Interviewer: The subject is a minibinder of 87 residues, aimed at a HIT domain-containing protein from Anaerolineae. These are the starting sequences.
Target: MNQKYKSMIYERVDLARKGETKTVISKMDTGWLVLGDNQNIPGYCVFLSDPVVENIHSLEINQRTKFMKEMTIAGEALQKAVGARLINYSILGNADIGLHVHIHPRYEWEDEKFKTKNPFKYYWENVEPIDFDYEKHKDLIIKIKTELERIYK
Starting binder: MELSADEILEFLQRFLGEHLLDYSFNPAEISRASYLIHKAVEKMAREGMSFEEIYEDVASQLDSPVARAILDDFMEALREEARRRAQ

Predicted structure:
Amino acid sequence: MNQKYKSMIYERVDLARKGETKTVISKMDTGWLVLGDNQNIPGYCVFLSDPVVENIHSLEINQRTKFMKEMTIAGEALQKAVGARLINYSILGNADIGLHVHIHPRYEWEDEKFKTKNPFKYYWENVEPIDFDYEKHKDLIIKIKTELERIYK
Amino acid sequence: MELSADEILEFLQRFLGEHLLDYSFNPAEISRASYLIHKAVEKMAREGMSFEEIYEDVASQLDSPVARAILDDFMEALREEARRRAQ
Repeated sequence: MNQKYKSMIYERVDLARKGETKTVISKMDTGWLVLGDNQNIPGYCVFLSDPVVENIHSLEINQRTKFMKEMTIAGEALQKAVGARLINYSILGNADIGLHVHIHPRYEWEDEKFKTKNPFKYYWENVEPIDFDYEKHKDLIIKIKTELERIYK
Repeated sequence: MELSADEILEFLQRFLGEHLLDYSFNPAEISRASYLIHKAVEKMAREGMSFEEIYEDVASQLDSPVARAILDDFMEALREEARRRAQ
């Protein structure tokens, strides 16, 4: 994290606003849908609140409702784009201050040791990291964005 | 009492399963820290590395504050477990 930012979330939203990241799938009304920096679960996305607020309860109820609606629309677009069986949504933020949602697609073809576990198990196992690579993942970004535009606005 | 490589890896799995979500979180950083710790412990099994050598091997390959926090917390917990078993 660049030390001038309050958290990694503030940094990521600032870079997204500036057009300085390659992971952005779409700007939505309540935030940024971005492809995750790790792709061990193919299609892992993050929905970053914009404006950045401390947590979901910092949003006024109508804005909170819209944020949750857009989160689920992003998940639906992702599910269709990648053929996922399920979408897992995780709203955490204990150390990484700033409202964001982890959106993990889950697949029928997953290894049995992961298939019934929360998606974060992939990140503590002895599995070589797959980093985001724009040339490798740009078609995935386009596919998700296309599905999103078809079902929202 | 010293911990074997298998015991250290088992402890790592429990540590991460219990604490992973305490780290807020880029999965790339957590995955990289976990992977490097696994590889360092496997190297210990082959070559006889100490806890300090595991730490230095992994720390030299990390430049993320989150990933470093995971390593630091794991090593602290591991040293405490080793002390507890020596009593």
What is this target, and where does the binder sit on it?

Designer: HIT proteins are named for their histidine triad motif, and the sequence here may be one domain of a longer protein. The site combines several surfaces. Aromatic residues F120, Y123 and W124 lie on a target helix, with M8 and R12 on another. H100 and H102 sit on a strand. Loops supply Y44, D37 and N38, then L92 to D96, and finally the stretch from E125 to D131.

The starting binder meets this mostly with its first two helices and the loop between them. Its L16, L20 and L21 face the target's W124, F120 and L92. F25, in the loop, lies against H102. On helix 2, P27 meets Y44 and Y123, S34 hydrogen-bonds to the backbone of W124, and R32 forms a salt bridge with D131.

Structures and effects alike are computed from modelled interfaces, not measured in experiments, so whether any of these designs really binds is unknown.

Interviewer: Start with S31W, on the binder's helix 2. What does that substitution do?

Designer: It ranks worse, so the template stays as it is. S31 is a small residue resting against the target's Y123 and P129. With tryptophan there, the model doesn't settle on a dependable placement, so the new contacts can't be read. The likely problem is size: tryptophan is far bulkier than serine.

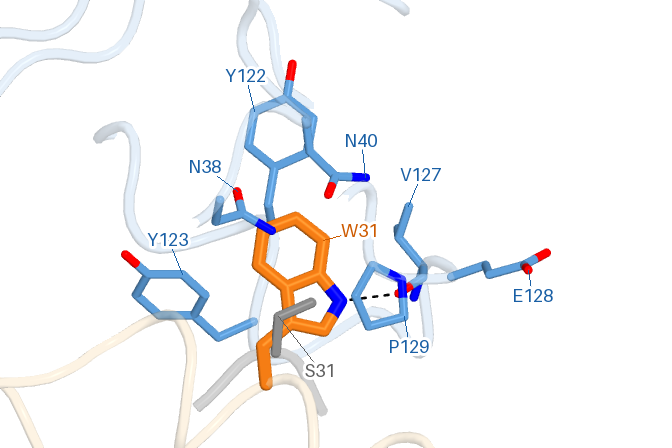
S31W on the binder, with the old side chain in gray, the new one in orange and the target's N38, N40, Y122, Y123, V127, E128 and P129 in blue. The close-ups each come from a single predicted structure, whose polar contacts are dashed; the text goes by what most predictions agree on, which may be fewer bonds.

Interviewer: The next variant is I30L/Y35W, two substitutions on the same helix. How does it fare?

Designer: It is predicted to improve binding, and it becomes the new template. L30 keeps the contact I30 has with the target's Y123. Y35 lies along V127, E128 and P129, and W35 covers those and reaches N126 too. Tryptophan's larger aromatic surface probably suits this stretch, but the two changes arrive together, so neither can claim the gain.

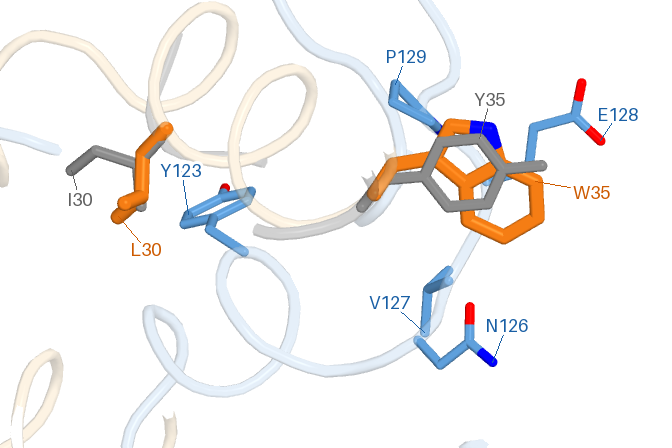
Y35W and I30L, with the target's Y123, N126, V127, E128 and P129.

Interviewer: From that template, F25W/L30V changes the loop and helix 2. What happens?

Designer: Computed binding stays about level, so the substitutions are not carried forward. F25 touches the target's M8, A95 and D96, and its backbone hydrogen-bonds to D96. W25 keeps only the contact with D96. V30 still rests against Y123, as L30 does. The lost loop contacts don't show up as a clear penalty, and the contacts alone don't say why.

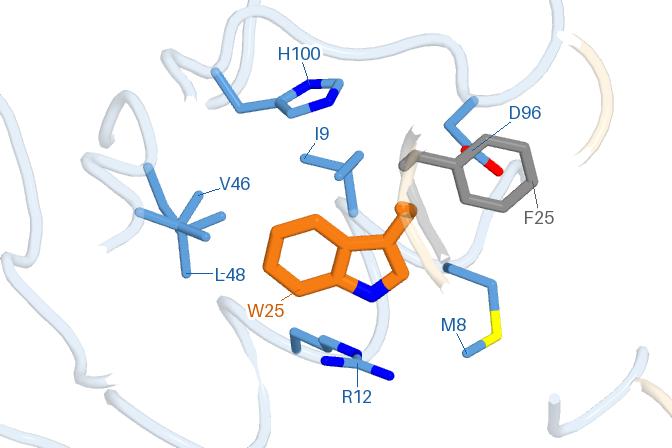
F25W, with the target's M8, I9, R12, V46, L48, D96 and H100.

Interviewer: Then L20M/F25D, pairing a helix 1 residue with the same loop position. Better or worse?

Designer: This one ranks better and becomes the template. M20 holds the contacts L20 has with the target's F120 and W124. The loop changes more: D25 hydrogen-bonds to H100 and H102 and to the backbone of D96, where F25 mainly offers a greasy ring. An acidic side chain plausibly suits the histidines, although it also sits near D96, which carries the same charge. The pairing leaves the credit unassigned.

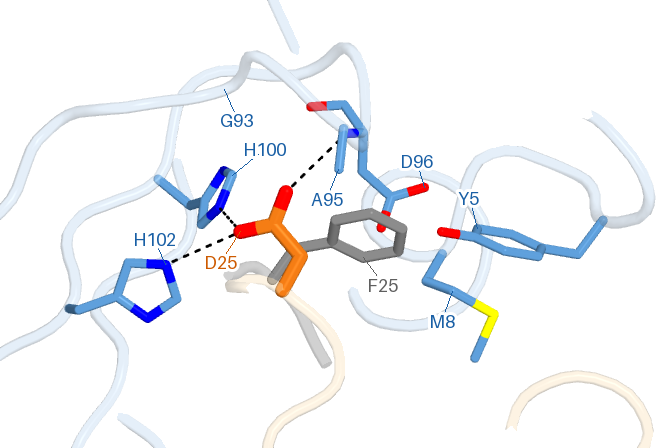
F25D, with the target's Y5, M8, G93, A95, D96, H100 and H102.

Interviewer: S34F is a single substitution on helix 2. What does the model say?

Designer: It is predicted to be strongly harmful, and the template holds. S34 hydrogen-bonds to the backbone of the target's W124 and also rests against that residue. F34 keeps the contact with W124 and adds E125, but the hydrogen bond is gone. Phenylalanine's side chain cannot make one, which probably contributes to the loss. Nearby, M20 also lets go of F120, and L21 loses L92 and N94.

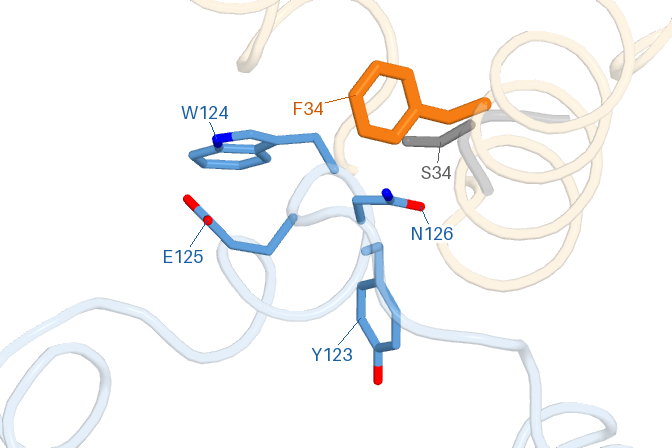
S34F, with the target's Y123, W124, E125 and N126.

Interviewer: D22L/R32H touches the end of helix 1 and the middle of helix 2. What is the effect?

Designer: The pair looks harmless: it ranks about the same, and the template is unchanged. R32 makes a salt bridge with the target's D131 and lies against P129. H32 stays beside both and hydrogen-bonds to D131, so a polar partner for that acid is kept, which may be why little changes. At position 22, aspartate and leucine alike only graze A95.

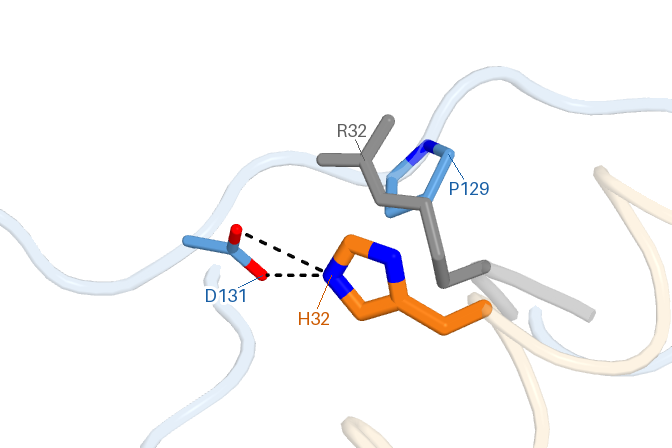
R32H, with the target's P129 and D131.

Interviewer: Next comes Q13V/D25Y, on helix 1 and in the loop. How does it rank?

Designer: It ranks worse, so D25 stays in the template. D25 has its hydrogen bonds to the target's H100, H102 and the backbone of D96; Y25 has none of them and only skims D96. Losing that polar network is a plausible cause. Position 13 is marginal either way, with glutamine and valine both at the fringe of W124 and E125. Still, the two substitutions are not separated.

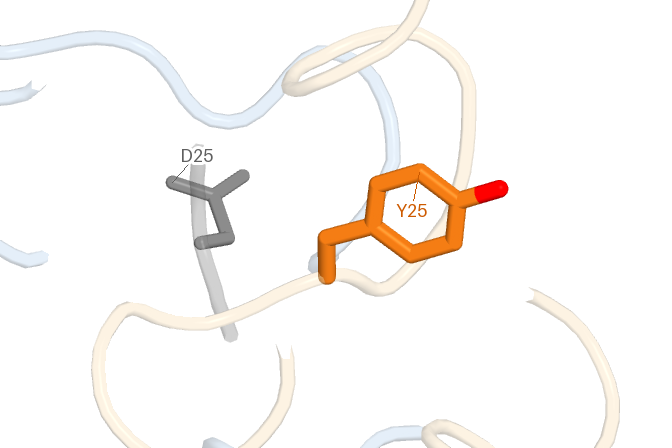
D25Y, with the old binder laid onto the new pose and no target residue close enough to be drawn.

Interviewer: What about L16K/A69Y, on helices 1 and 4?

Designer: The variant is less likely to bind, by the model, and is set aside. L16 lies against the target's W124. K16 does too, and it adds hydrogen bonds to the backbone of W124 and to N126, so on paper it gains contacts. The inference is that a charged side chain is a poorer match for this aromatic surface than a greasy one. Position 69 has no steady target contact before or after.

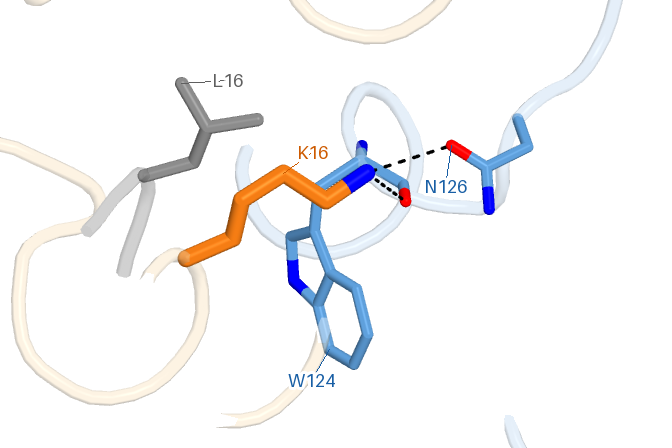
L16K, with the target's W124 and N126.

Interviewer: P27Y/E29H changes two positions near the start of helix 2. What is the result?

Designer: Computed binding goes down sharply, and the template stays. P27 nestles against the target's Y44 and Y123. Y27 keeps Y123 and picks up H102 and F120, but gives up Y44. E29 sits near D37, a like charge, while H29 only brushes M8. The contacts don't account for so large a drop; tyrosine's extra bulk at 27 may be part of it.

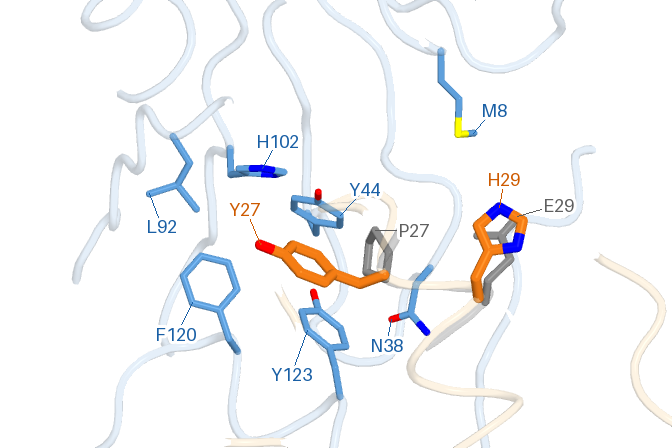
P27Y and E29H, with the target's M8, N38, Y44, L92, H102, F120 and Y123.

Interviewer: The same region again: P27G/A28K. What does the model predict?

Designer: A large loss, so neither substitution is kept. G27 has no side chain to fill the space, and it barely meets the target's Y123 and no longer reaches Y44. That is the likelier weakness. K28 still lies beside D37 but loses N38, and placing a positive charge near that acid does not rescue the variant.

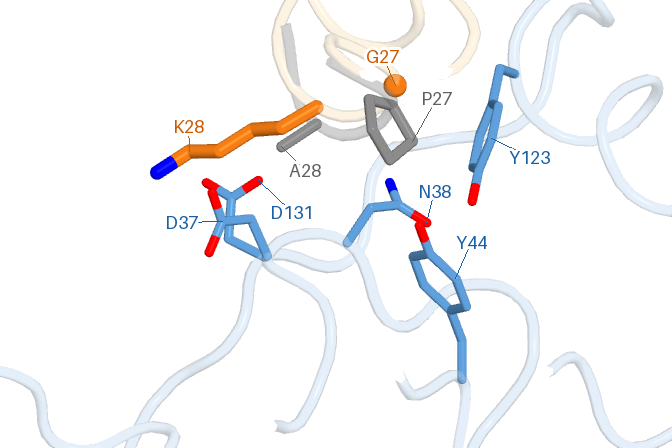
A28K and P27G, with the target's D37, N38, Y44, Y123 and D131.

Interviewer: And P27S/D72E, where the second change is on helix 4?

Designer: This is predicted to impair binding badly too, and P27 remains. S27 still touches the target's Y123 but not Y44, and a backbone-to-backbone hydrogen bond between S31 and Y123 disappears. Serine is smaller and more polar than proline, which probably suits two tyrosines less well. D72 has no steady contact with the target, and E72 merely grazes N2.

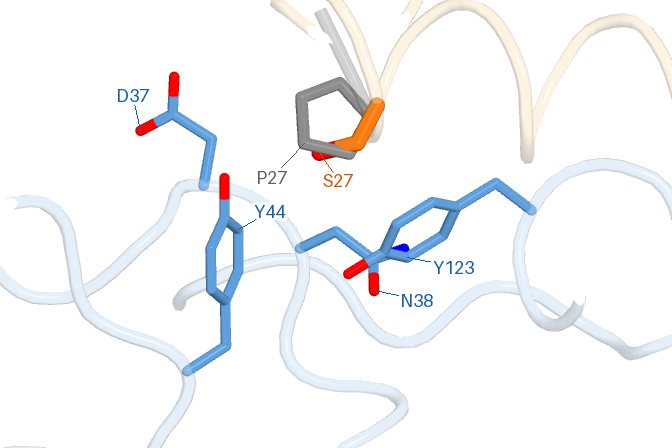
P27S, with the target's D37, N38, Y44 and Y123.

Interviewer: D22V/D25Q returns to the end of helix 1 and the loop. Where does it land?

Designer: Level with the template, near enough, so the template is kept. Q25 gives up D25's hydrogen bonds to the target's histidines. In exchange, its side chain hydrogen-bonds to the backbone of Y5, and its own backbone hydrogen-bonds to R12. V22 rests against Y5 and A95, where D22 only skims A95. These new contacts may offset the lost ones, so the histidine contacts are not the whole story at 25.

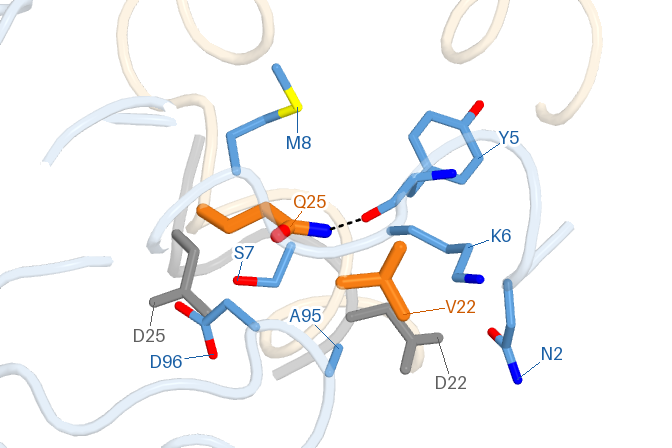
D25Q and D22V, with the target's N2, Y5, K6, S7, M8, A95 and D96.

Interviewer: L21A/A28G makes two side chains smaller, one on each of the first two helices. What follows?

Designer: The variant ranks worse, and the template does not move. L21 lies against the target's L92 and N94, whereas A21 loses L92 and just reaches N94. A28 meets D37 and N38, whereas G28 only grazes N38. Less side chain at both places probably means less buried surface, but the prediction doesn't show which loss matters more.

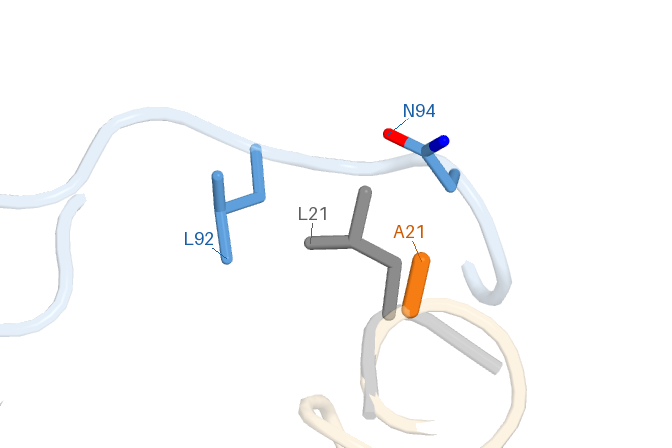
L21A, with the target's L92 and N94.

Interviewer: L21R/E42K puts a positive charge at each of its two positions. How does that do?

Designer: Predicted binding falls, so L21 and E42 stay. R21 leaves the target's L92 and N94 and lies against F120 instead. On helix 2, E42 hydrogen-bonds to N126, and K42 hardly meets it. Trading a greasy leucine for a charged arginine is a plausible cost, yet the lost hydrogen bond at 42 could matter as well.

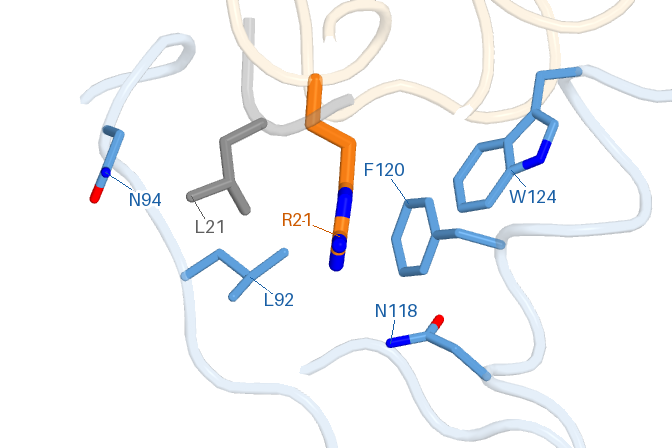
L21R, with the target's L92, N94, N118, F120 and W124.

Interviewer: N26D is a single substitution in the loop. What does it do?

Designer: It is predicted to be helpful, and it joins the template. N26 only skims the target's M8 and D96. D26 sits against M8 and forms a salt bridge with R12, so opposite charges are a reasonable explanation. That salt bridge does not appear in later models of the same residue, so it is best treated as tentative. Nearby, S24 gains a hydrogen bond to D96.

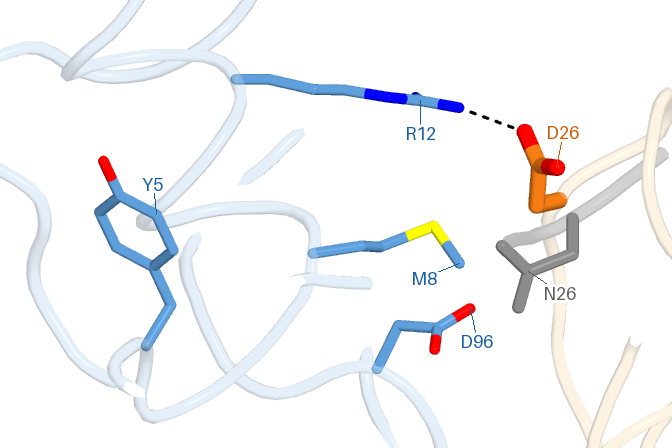
N26D, with the target's Y5, M8, R12 and D96.

Interviewer: Now E29L, also alone, on helix 2. Any effect?

Designer: Yes, it is more likely to bind, by the model, and the template now carries L29. The contacts don't explain the gain: glutamate and leucine both just brush the target's M8. Leucine is uncharged and greasier, which may suit a methionine neighbor better, but that is a guess from chemistry and not something the contacts show.

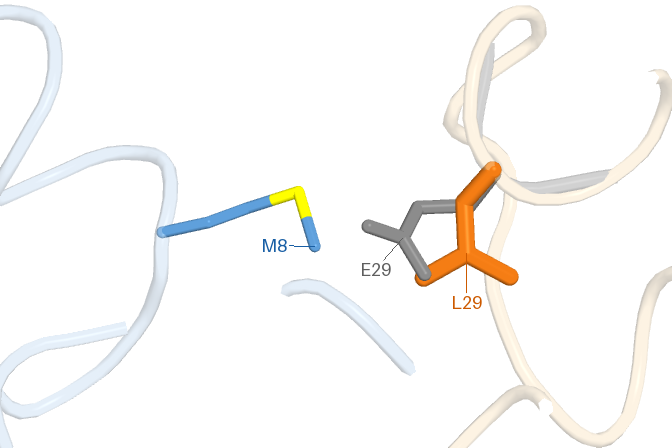
E29L, with the target's M8.

Interviewer: D26K reverses the charge at loop position 26. What is the outcome?

Designer: It ranks far worse, and D26 stays. K26 isn't short of partners: it lies against the target's M8 and D96 and forms a salt bridge with D96. But it brings a positive charge to a neighborhood that includes R12, a probable disadvantage. S24 also loses its hydrogen bond to D96. One new salt bridge evidently doesn't guarantee a better prediction.

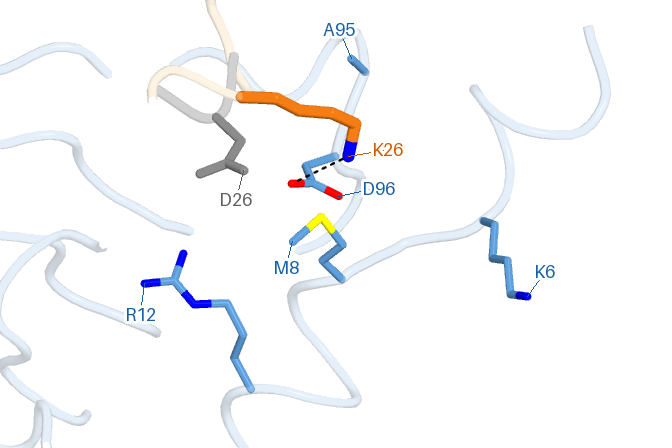
D26K, with the target's K6, M8, R12, A95 and D96.

Interviewer: And L16A/M20K, both on helix 1?

Designer: Computed binding drops heavily, so the template is kept. L16 and M20 both rest against the target's W124. A16 and K20 still touch it, and K20's backbone adds a hydrogen bond to it. The likely trouble is chemical character: alanine offers less greasy surface, and lysine brings a charge to an aromatic neighbor. The two effects can't be told apart here.

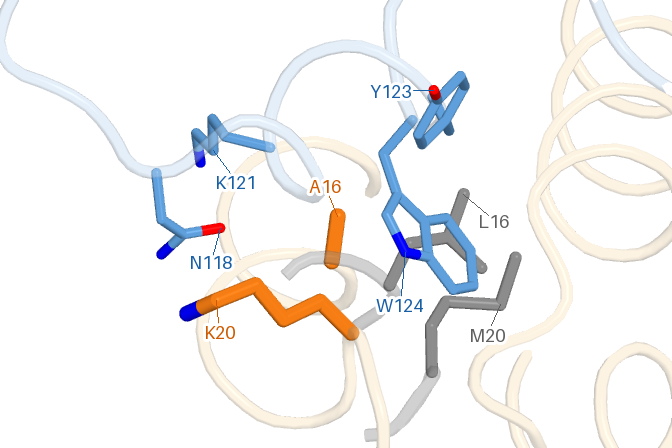
M20K and L16A, with the target's N118, K121, Y123 and W124.

Interviewer: Which design is the overall best, then?

Designer: The template carrying L20M, F25D, N26D, E29L, I30L and Y35W. It ranks far better than the starting binder, and its modelled interface is confident.
Final binder: MELSADEILEFLQRFLGEHMLDYSDDPALLSRASWLIHKAVEKMAREGMSFEEIYEDVASQLDSPVARAILDDFMEALREEARRRAQ

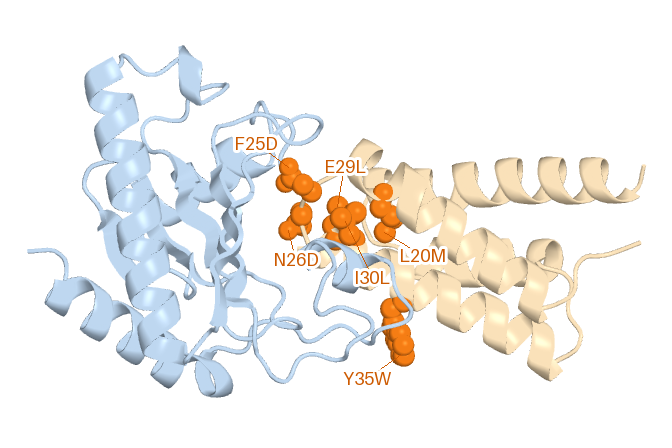
The whole final complex, with the target in pale blue, the binder in pale orange and the side chains that differ from the start as orange spheres.

Interviewer: What does this target want from a binder?

Designer: The predictions favor a greasy face on helix 1. Positions 16, 20 and 21 meet the target's W124, F120 and L92, and leucine or methionine serves there. Every variant that puts alanine, lysine or arginine at these positions ranks worse, though always with a second substitution alongside.

In the loop, an acid at 26 is favored near M8 and R12, and lysine is to be avoided. At 25, aspartate can reach H100 and H102. Its gain comes paired with L20M, and glutamine ranks level in another pair, so it is a good choice but not the only one. Tyrosine there, also in a pair, does worse.

On helix 2, keep proline at 27 against Y44 and Y123: tyrosine, glycine and serine all fall far behind, each with a different partner substitution. Keep 28 small but not absent, since both glycine and lysine appear only in losing pairs. Leucine is favored at 29. Position 30 accepts leucine or valine against Y123.

Position 31 wants something small, and 34 wants serine, which can hydrogen-bond to the backbone of W124. A basic or polar side chain at 32 suits D131. A broad aromatic at 35 is a sensible match for N126 through P129, with the caution that Y35W is never tested alone.

The broader lesson is to match character before counting on new contacts. Several losing variants gain hydrogen bonds or a salt bridge, and the model still ranks them lower.